Side-chain changes in a nanobody designed against a GTF2IRD1 domain

A lone tyrosine is the only aromatic residue in the site considered here on general transcription factor II-I repeat domain-containing protein 1 (GTF2IRD1). It shares this surface with aliphatic side chains and a few polar and charged ones.

Target sequence: GSSGSSGLREQVKELFNEKYGEALGLNRPVLVPYKLIRDSPDAVEVTGLPDDIPFRNPNTYDIHRLEKILKAREHVRMVIINQSGPSSG

Starting nanobody (VHH) sequence: QVQLQESGGGLVQAGGSLRLSCAASGSIDSSSILGWYRQAPGKQRELVAHSFIPGLTIYADSVKGRFTISRDNAKNTVYLQMNSLKPEDTAVYYCNAYILEGGTYYEEYWGQGTQVTVSS

Computed backbone of the complex, before any changes:
């Protein structure tokens, strides 16, 4: 089953992969590039995480943070800010 | 193993333009995250642009509106069009790629760099 801390961790990873896939405009999960985001923290905007939980690789969260993220999953959003300029024309 | 090879650097007057190219020796597909970084003497390497998929890009504030990243996946090539160049754009420009291996992790690749020098 998915119970326990390793199960919660995998569920948070899947949640983040789903939201990243949506941010790319795809209808499928895509692996989050955690190294890129760590090295370029403005590359992906993440909102809807519980208070005082920074966005990180879920391998680095304790069990209490994993549980809080999953309880808030309906609010989690990821956006890649497209810099190609206005499209009003 | 993927190798990245930059070209197109050189000396250009302020206000001028250059187009950098980066050819990859291995396959690049739509899941690959492609980018350009630069490093000026005595400074840390900094992000210039990333292309996550066609039409979804990010740029450093210092280059927005002047630089454009693009990609040609059929040729395994990524480009950086640099317009309205300024002396502060002088740097070694590096191509970067994150390529998804086996669906389980990203492998990061870097080019050797190409020098861009913008004279006043």
């Amino acid at each position: 089953g998915s119970s326990g801390s390793s199960g919660l961790r995998e569920q948070v990873k899947e949640l983040f992969n789903e939201k990243y896939g949506e941010a790319l405009g795809l209808n499928r999960p895509v692996l989050v590039p955690y190294k890129l985001i760590r090295d370029s923290p403005d590359a992906v905007e993440v909102t809807g995480l519980p208070d005082d939980i920074p966005f990180r690789n879920p391998n680095t969260y304790d069990i209490h943070r994993l549980e809080k993220i999953l309880k808030a999953r309906e609010h989690v959003r990821m956006v890649i800010i497209n810099q190609s300029g206005p499209s009003s024309g | 193993q993927v190798q990245l090879q930059e070209s197109g650097g050189g000396l250009v007057q302020a206000g001028g333009s250059l187009r950098l190219s980066c050819a990859a020796s291995g396959s690049i597909d739509s899941s690959s995250i492609l980018g350009w970084y630069r490093q000026a003497p005595g400074k840390q390497r900094e992000l210039v642009a990333h292309s996550f998929i066609p039409g979804l890009t990010i740029y450093a504030d210092s280059v927005k509106g002047r630089f454009t990243i693009s990609r040609d996946n059929a040729k395994n090539t990524v480009y950086l069009q640099m317009n309205s160049l300024k002396p502060e754009d002088t740097a070694v420009y590096y191509c970067n790629a994150y390529i998804l291996e086996g669906g389980t992790y990203y492998e990061e690749y870097w080019g050797q760099g190409t020098q861009v020098t913008v004279s006043s």

All structures and effects on binding were inferred by computation, and none was observed experimentally. Each candidate was made from, and compared with, the best design so far, called the reference. Numbering is sequential along each chain and follows no antibody scheme. Residues belong to the nanobody unless identified as the target's.

(1) T57S, in CDR2, was predicted to boost binding. The threonine had formed a backbone-to-backbone hydrogen bond with target Q83, whereas the serine, smaller by a methyl group, only grazed target N82 and Q83. These contacts did not explain the gain. The candidate became the reference.

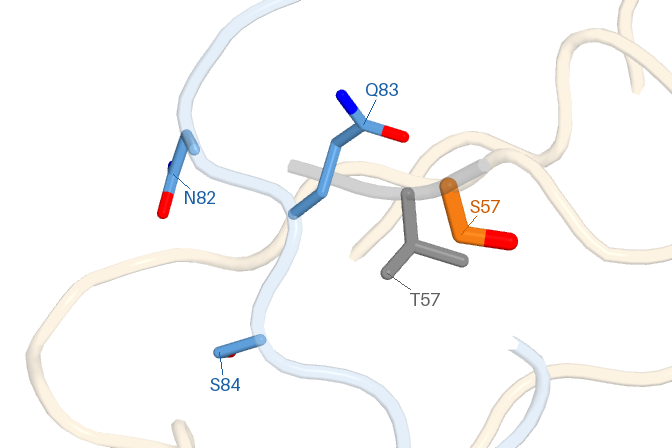
T57S beside target N82, Q83 and S84, with the old side chain in gray, the new one in orange and target residues in blue. Dashes in these pictures mark polar contacts in a single prediction; the discussion ignores those that don't recur across predictions.

(2) L56I/S57T, in CDR2, was inferior by the score and was set aside. Isoleucine kept the leucine's contacts with target I80 and Q83 but lost target L24, while the restored threonine formed a main-chain hydrogen bond with target S84. Either the lost nonpolar contact or the reversal at position 57 could have been responsible.

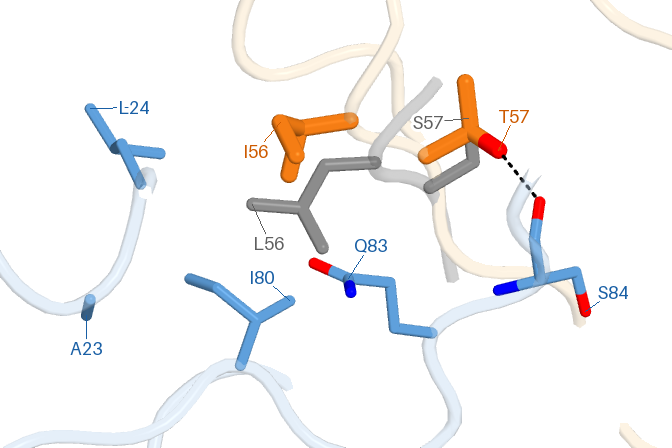
L56I/S57T with target L24, I80, Q83 and S84.

(3) With F52P/Y59G, also in CDR2, predicted binding was much weaker. F52 had rested against target Y20, L36 and I80, and Y59 had lain along target S84 and G85, with a backbone hydrogen bond to target N82. The altered nanobody could not be placed reliably on the target. Removing both rings, or reshaping the loop with proline and glycine, may have undermined the interface.

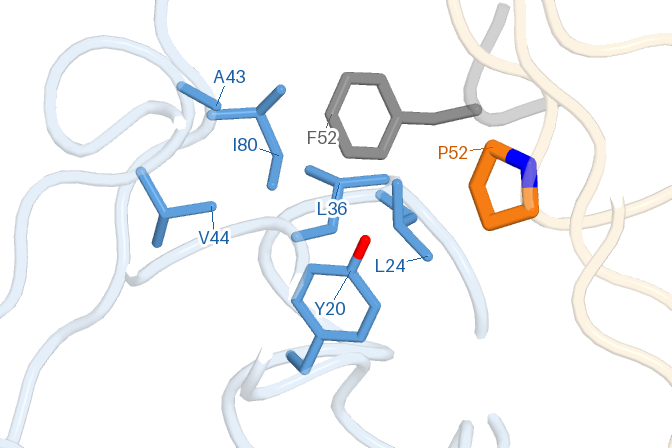
F52P among target Y20, L24, L36 and I80.

(4) The CDR1 change I33F was predicted to be severely damaging. The isoleucine had fitted against target P33 and L36, and with phenylalanine no dependable binding geometry emerged. Since both side chains are hydrophobic, the likely difficulty was the size and shape of the ring.

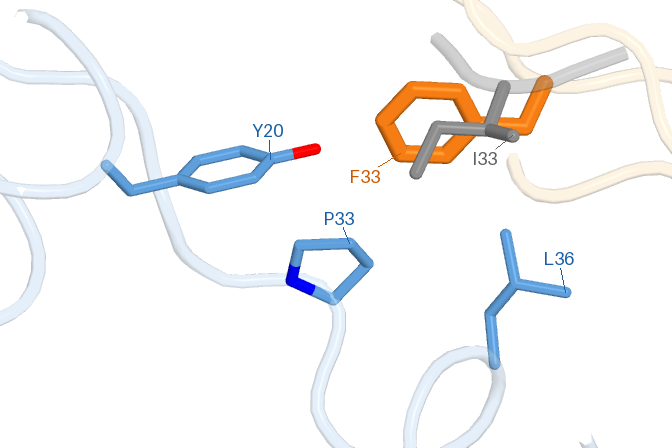
I33F near target Y20, P33 and L36.

(5) L56I alone was predicted to be tolerated, with no clear gain, so the reference kept its leucine. This time isoleucine preserved the contacts with target L24, I80 and Q83. The decline in candidate 2 therefore probably came from S57T or from the combination.

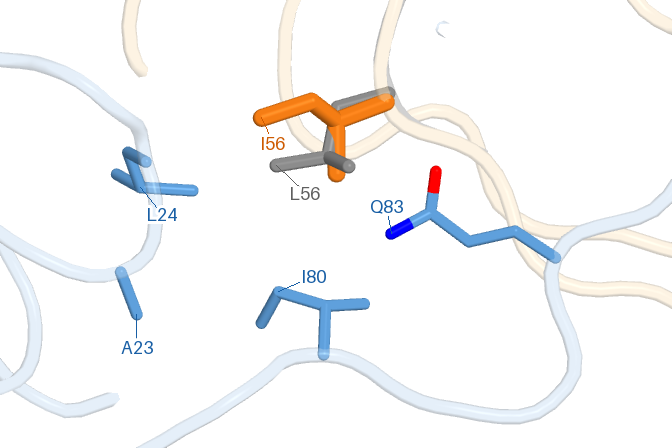
L56I with target A23, L24, I80 and Q83.

(6) L100W, in CDR3, was predicted to diminish binding sharply. Tryptophan retained the leucine's contact with target L31 and reached target V30, which S31 now also touched. In CDR2, however, F52 lost target I80 and L56 lost target L24. Accommodating the large indole may have loosened the hydrophobic fit elsewhere.

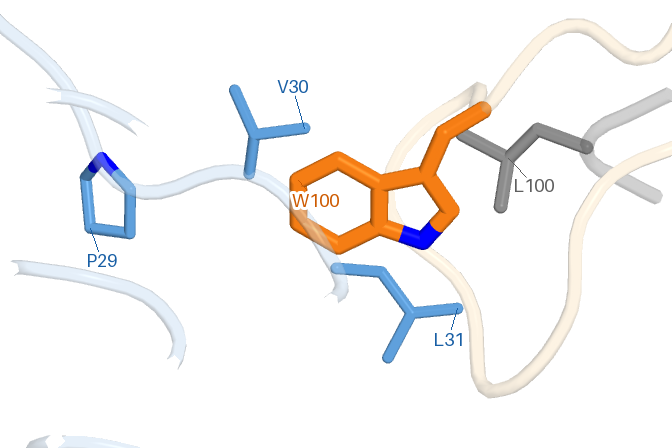
L100W beside target P29, V30 and L31.

(7) Predicted binding was weaker for the CDR2 pair F52Y/G55N. Tyrosine met target Y20, L36 and I80, as phenylalanine had. Position 55, previously just brushing target S87, gained backbone hydrogen bonds to target N82 and S84, and S57 and Y59 gained them to target Q83. The added bonds brought no net benefit. A hydroxyl in nonpolar surroundings may have been costly, although neither change was tested alone.

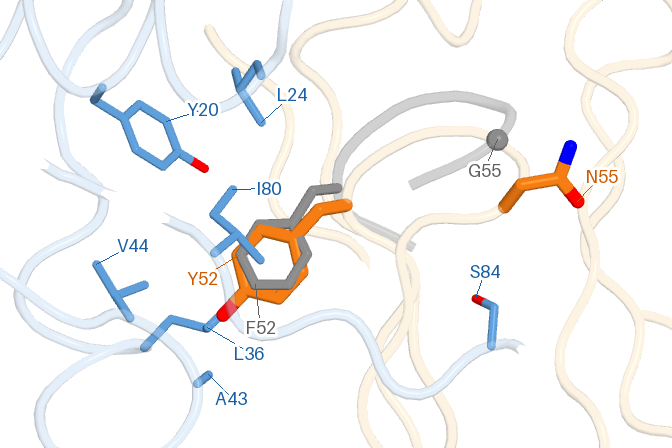
F52Y/G55N with target Y20, L24, L36, I80 and S84.

(8) G55D/L56E, in CDR2, was far inferior by the score. The aspartate made only glancing contact with target N82. Glutamate stayed against target I80 and bonded to the backbone of target N82, but gave up the leucine's contacts with target L24 and Q83. New contacts elsewhere, including S30 with target L26 and F52 with target A43, did not compensate. Adjacent carboxylates, which are costly to strip of water, probably suited this hydrophobic patch poorly.

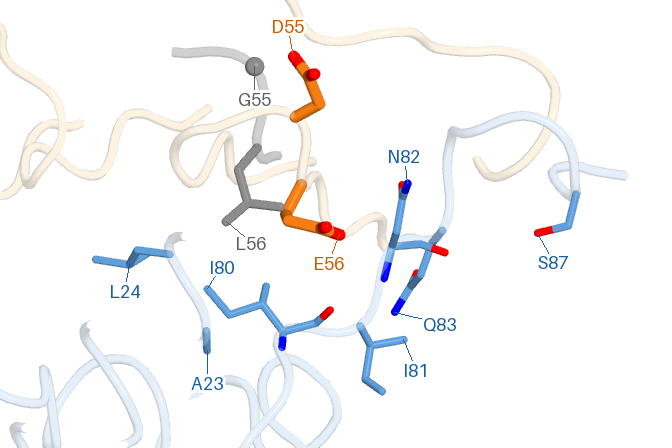
G55D/L56E near target L24, I80, N82 and Q83.

(9) I33Q, in CDR1, was predicted to diminish binding greatly. Glutamine exchanged the packing against target P33 and L36 for contact with target Y20, hydrogen bonding to that residue and to the backbone of target L31. E108 gained packing against target K35, but L100 lost its contact with target L31 and Y106 its hydrogen bond to it. The polar side chain appeared to sacrifice a hydrophobic fit while also disturbing CDR3.

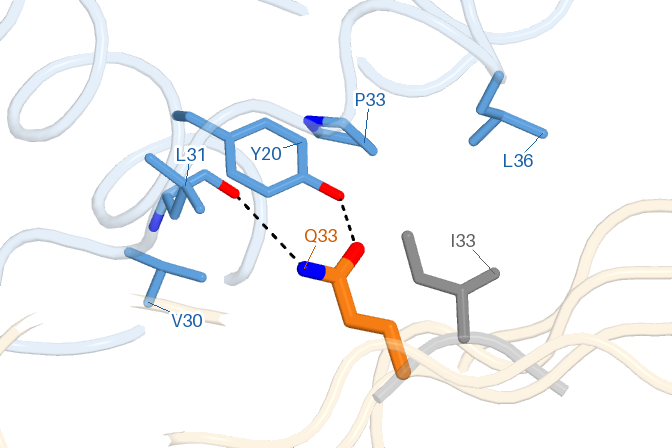
I33Q with target Y20, L31, P33 and L36.

(10) S31D, also in CDR1, was predicted to be advantageous. The serine's hydrogen bond to target R28 became a salt bridge, and the aspartate also lay against target V30. The gain plausibly came from placing a negative charge where a positive partner was already within reach. The new reference carried S31D/T57S.

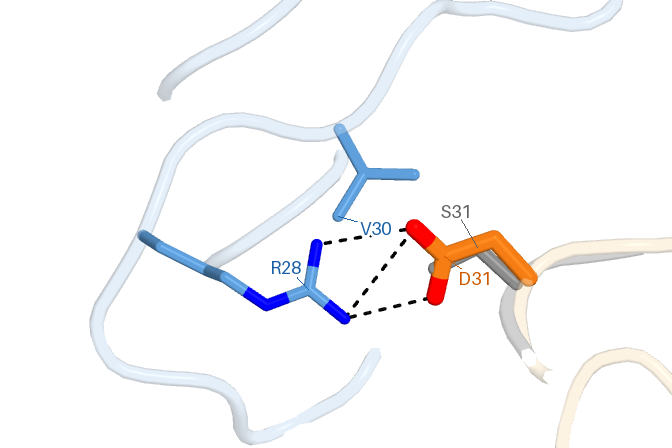
S31D beside target R28 and V30.

(11) L56M left predicted binding essentially unchanged and was not adopted. The flexible methionine kept this CDR2 position against target L24 and touched target I80 in place of Q83, apparently an even exchange.

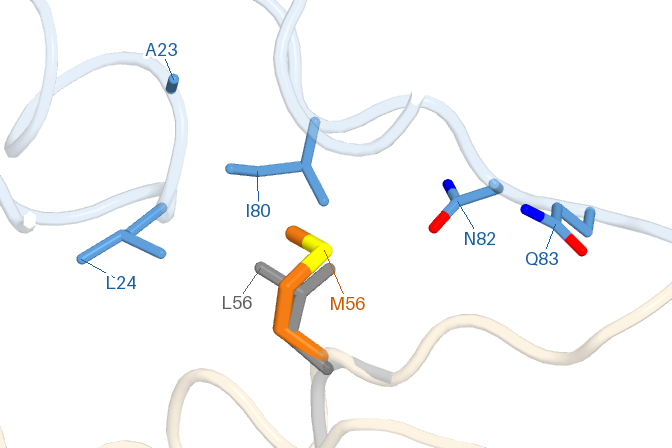
L56M with target L24, I80, N82 and Q83.

(12) I33H/Y106T, spanning CDR1 and CDR3, was predicted to be highly damaging. Histidine hydrogen bonded to target Y20 and kept target P33, but lost target L36. Y106 had covered target L31, V32 and P33 and bonded to the backbone of the first, whereas threonine made no lasting contact. The nanobody shifted, with Y98 trading target K35 for P33 and K64 losing its bond to target N82. Both changes could have contributed.

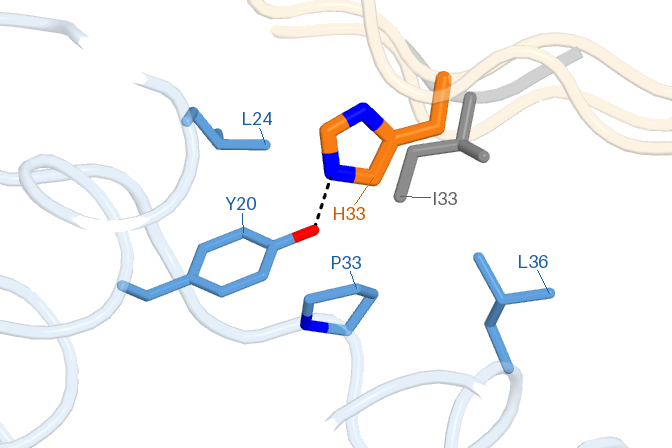
I33H among target Y20, L24, P33 and L36.

(13) Y106S, in CDR3, was inferior by the score. Serine maintained neither the packing along target L31, V32 and P33 nor the backbone hydrogen bond, and added contact between E108 and target K35 did not offset this. The single change supported a role for the tyrosine itself, probably because a short side chain could not reach the target loop.

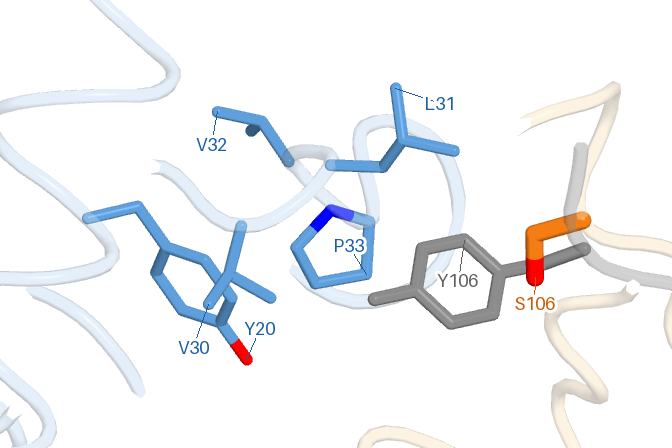
Y106S beside target L31, V32 and P33.

(14) H50F, in CDR2, was about level with the reference by the score and was not retained. Either ring leaned on target L36, so greater hydrophobicity seemed to add little. Framework residue K64 lost its hydrogen bond to target N82 without an evident net penalty.

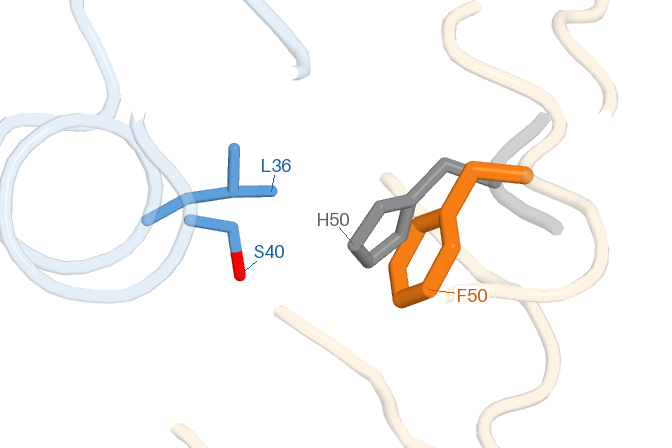
H50F near target L36 and S40.

(15) With F52W, in CDR2, predicted binding was weaker. Tryptophan kept the phenylalanine's contacts with target Y20, L24, L36, V44 and I80 and added target P33 and A43, while K64 again lost its bond to target N82. Wider contact did not mean a better fit, perhaps because the indole crowded a space that phenylalanine already filled.

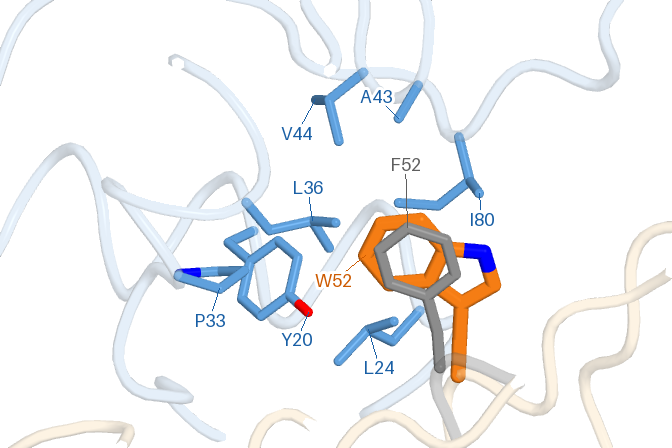
F52W among target Y20, L24, P33, L36, A43, V44 and I80.

(16) H50Q/T104E, in CDR2 and CDR3, was superior by the score. Glutamine touched target L36 more lightly than histidine had, and glutamate, like threonine before it, only skimmed target L31. The contacts offered no clear explanation, and neither change could be credited separately. Both were carried into the reference.

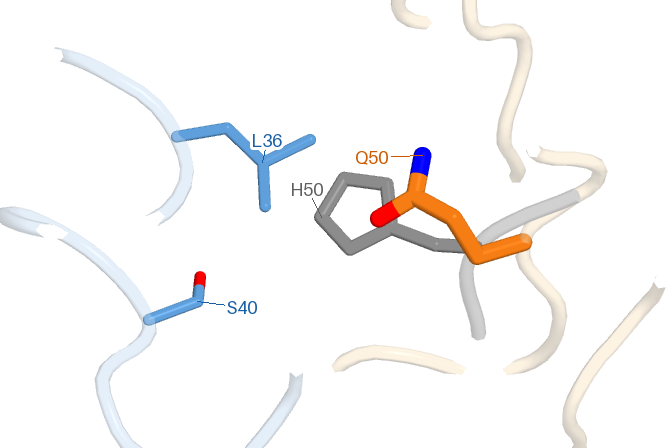
H50Q near target L36 and S40.

(17) L56M, made on this new reference, was again predicted to be tolerated. Leucine here contacted only target L24, and methionine extended to target I80 and Q83 as well. The longer reach gave no clear advantage, so leucine stayed.

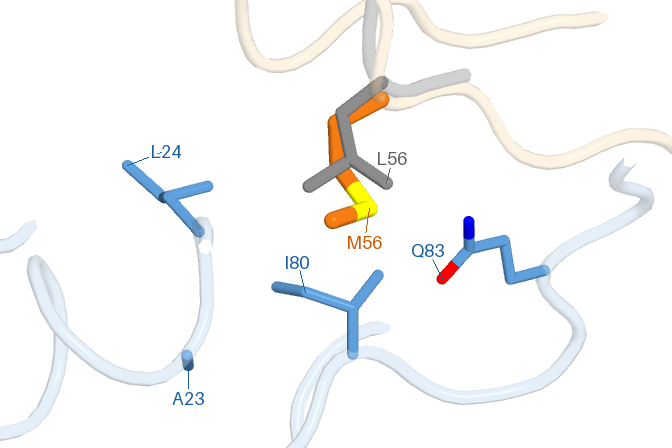
L56M with target A23, L24, I80 and Q83.

(18) Y106F/E108D, in CDR3, was predicted to diminish binding. Phenylalanine still covered target L31, V32 and P33 but, lacking the hydroxyl, lost the hydrogen bond to the target L31 backbone. The shorter aspartate kept the salt bridge with target K35 and no longer lay near the like-charged target D39. The missing hydrogen bond was thus the likelier cause, though the changes were not separated.

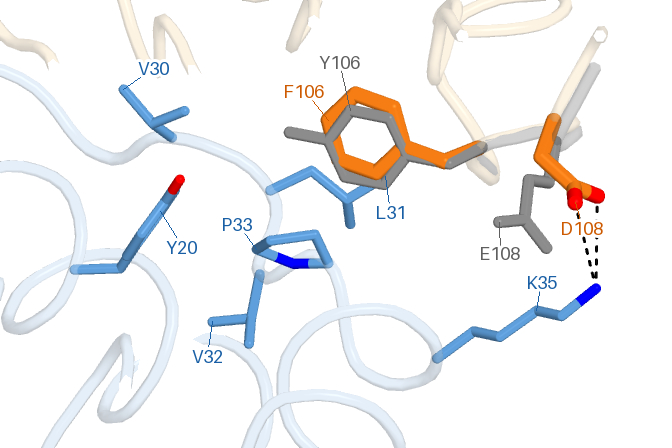
Y106F/E108D with target L31, V32, P33 and K35.

The best design overall was candidate 16, which carried S31D/H50Q/T57S/T104E. Its predicted binding was much stronger than that of the starting nanobody, and its interface was modelled with confidence.

Final nanobody sequence: QVQLQESGGGLVQAGGSLRLSCAASGSIDSDSILGWYRQAPGKQRELVAQSFIPGLSIYADSVKGRFTISRDNAKNTVYLQMNSLKPEDTAVYYCNAYILEGGEYYEEYWGQGTQVTVSS

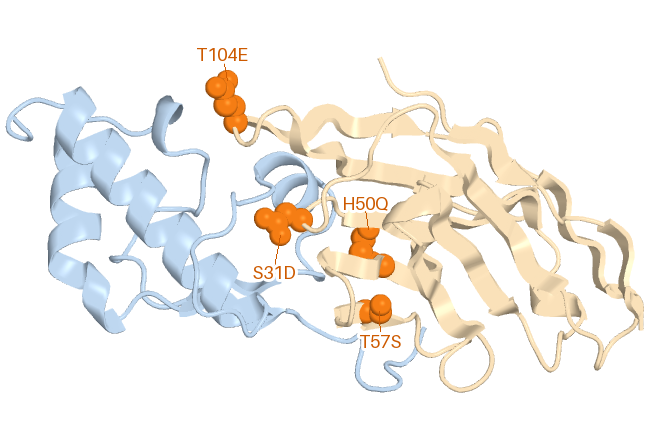
The final complex, with the target in pale blue, the nanobody in pale orange and side chains that differ from the start as orange spheres.

For this target, the predictions favored a closely fitted hydrophobic center, with I33 against target P33 and L36, and F52 against target L24, V44 and I80. I53 and L56 extended this surface over target L24, and position 56 accepted leucine, isoleucine or methionine. In CDR3, they favored leucine over tryptophan at 100, beside target L31, and a tyrosine at 106, able both to cover the target loop and to hydrogen bond to its backbone. Y98 lay against target K35 and L36 but was never varied.

Around that center, the preferred design paired acidic side chains with basic partners, D31 with target R28 and E108 with target K35. Serine at 57 and the combination of Q50 and E104 were also favored, for reasons the contacts did not reveal. The predictions disfavored larger rings at 33, 52 and 100, polar replacements at 33, an acidic pair at 55 and 56, and short side chains at 106. Extra hydrogen bonds or broader contact did not improve predicted binding when existing hydrophobic packing was lost in exchange.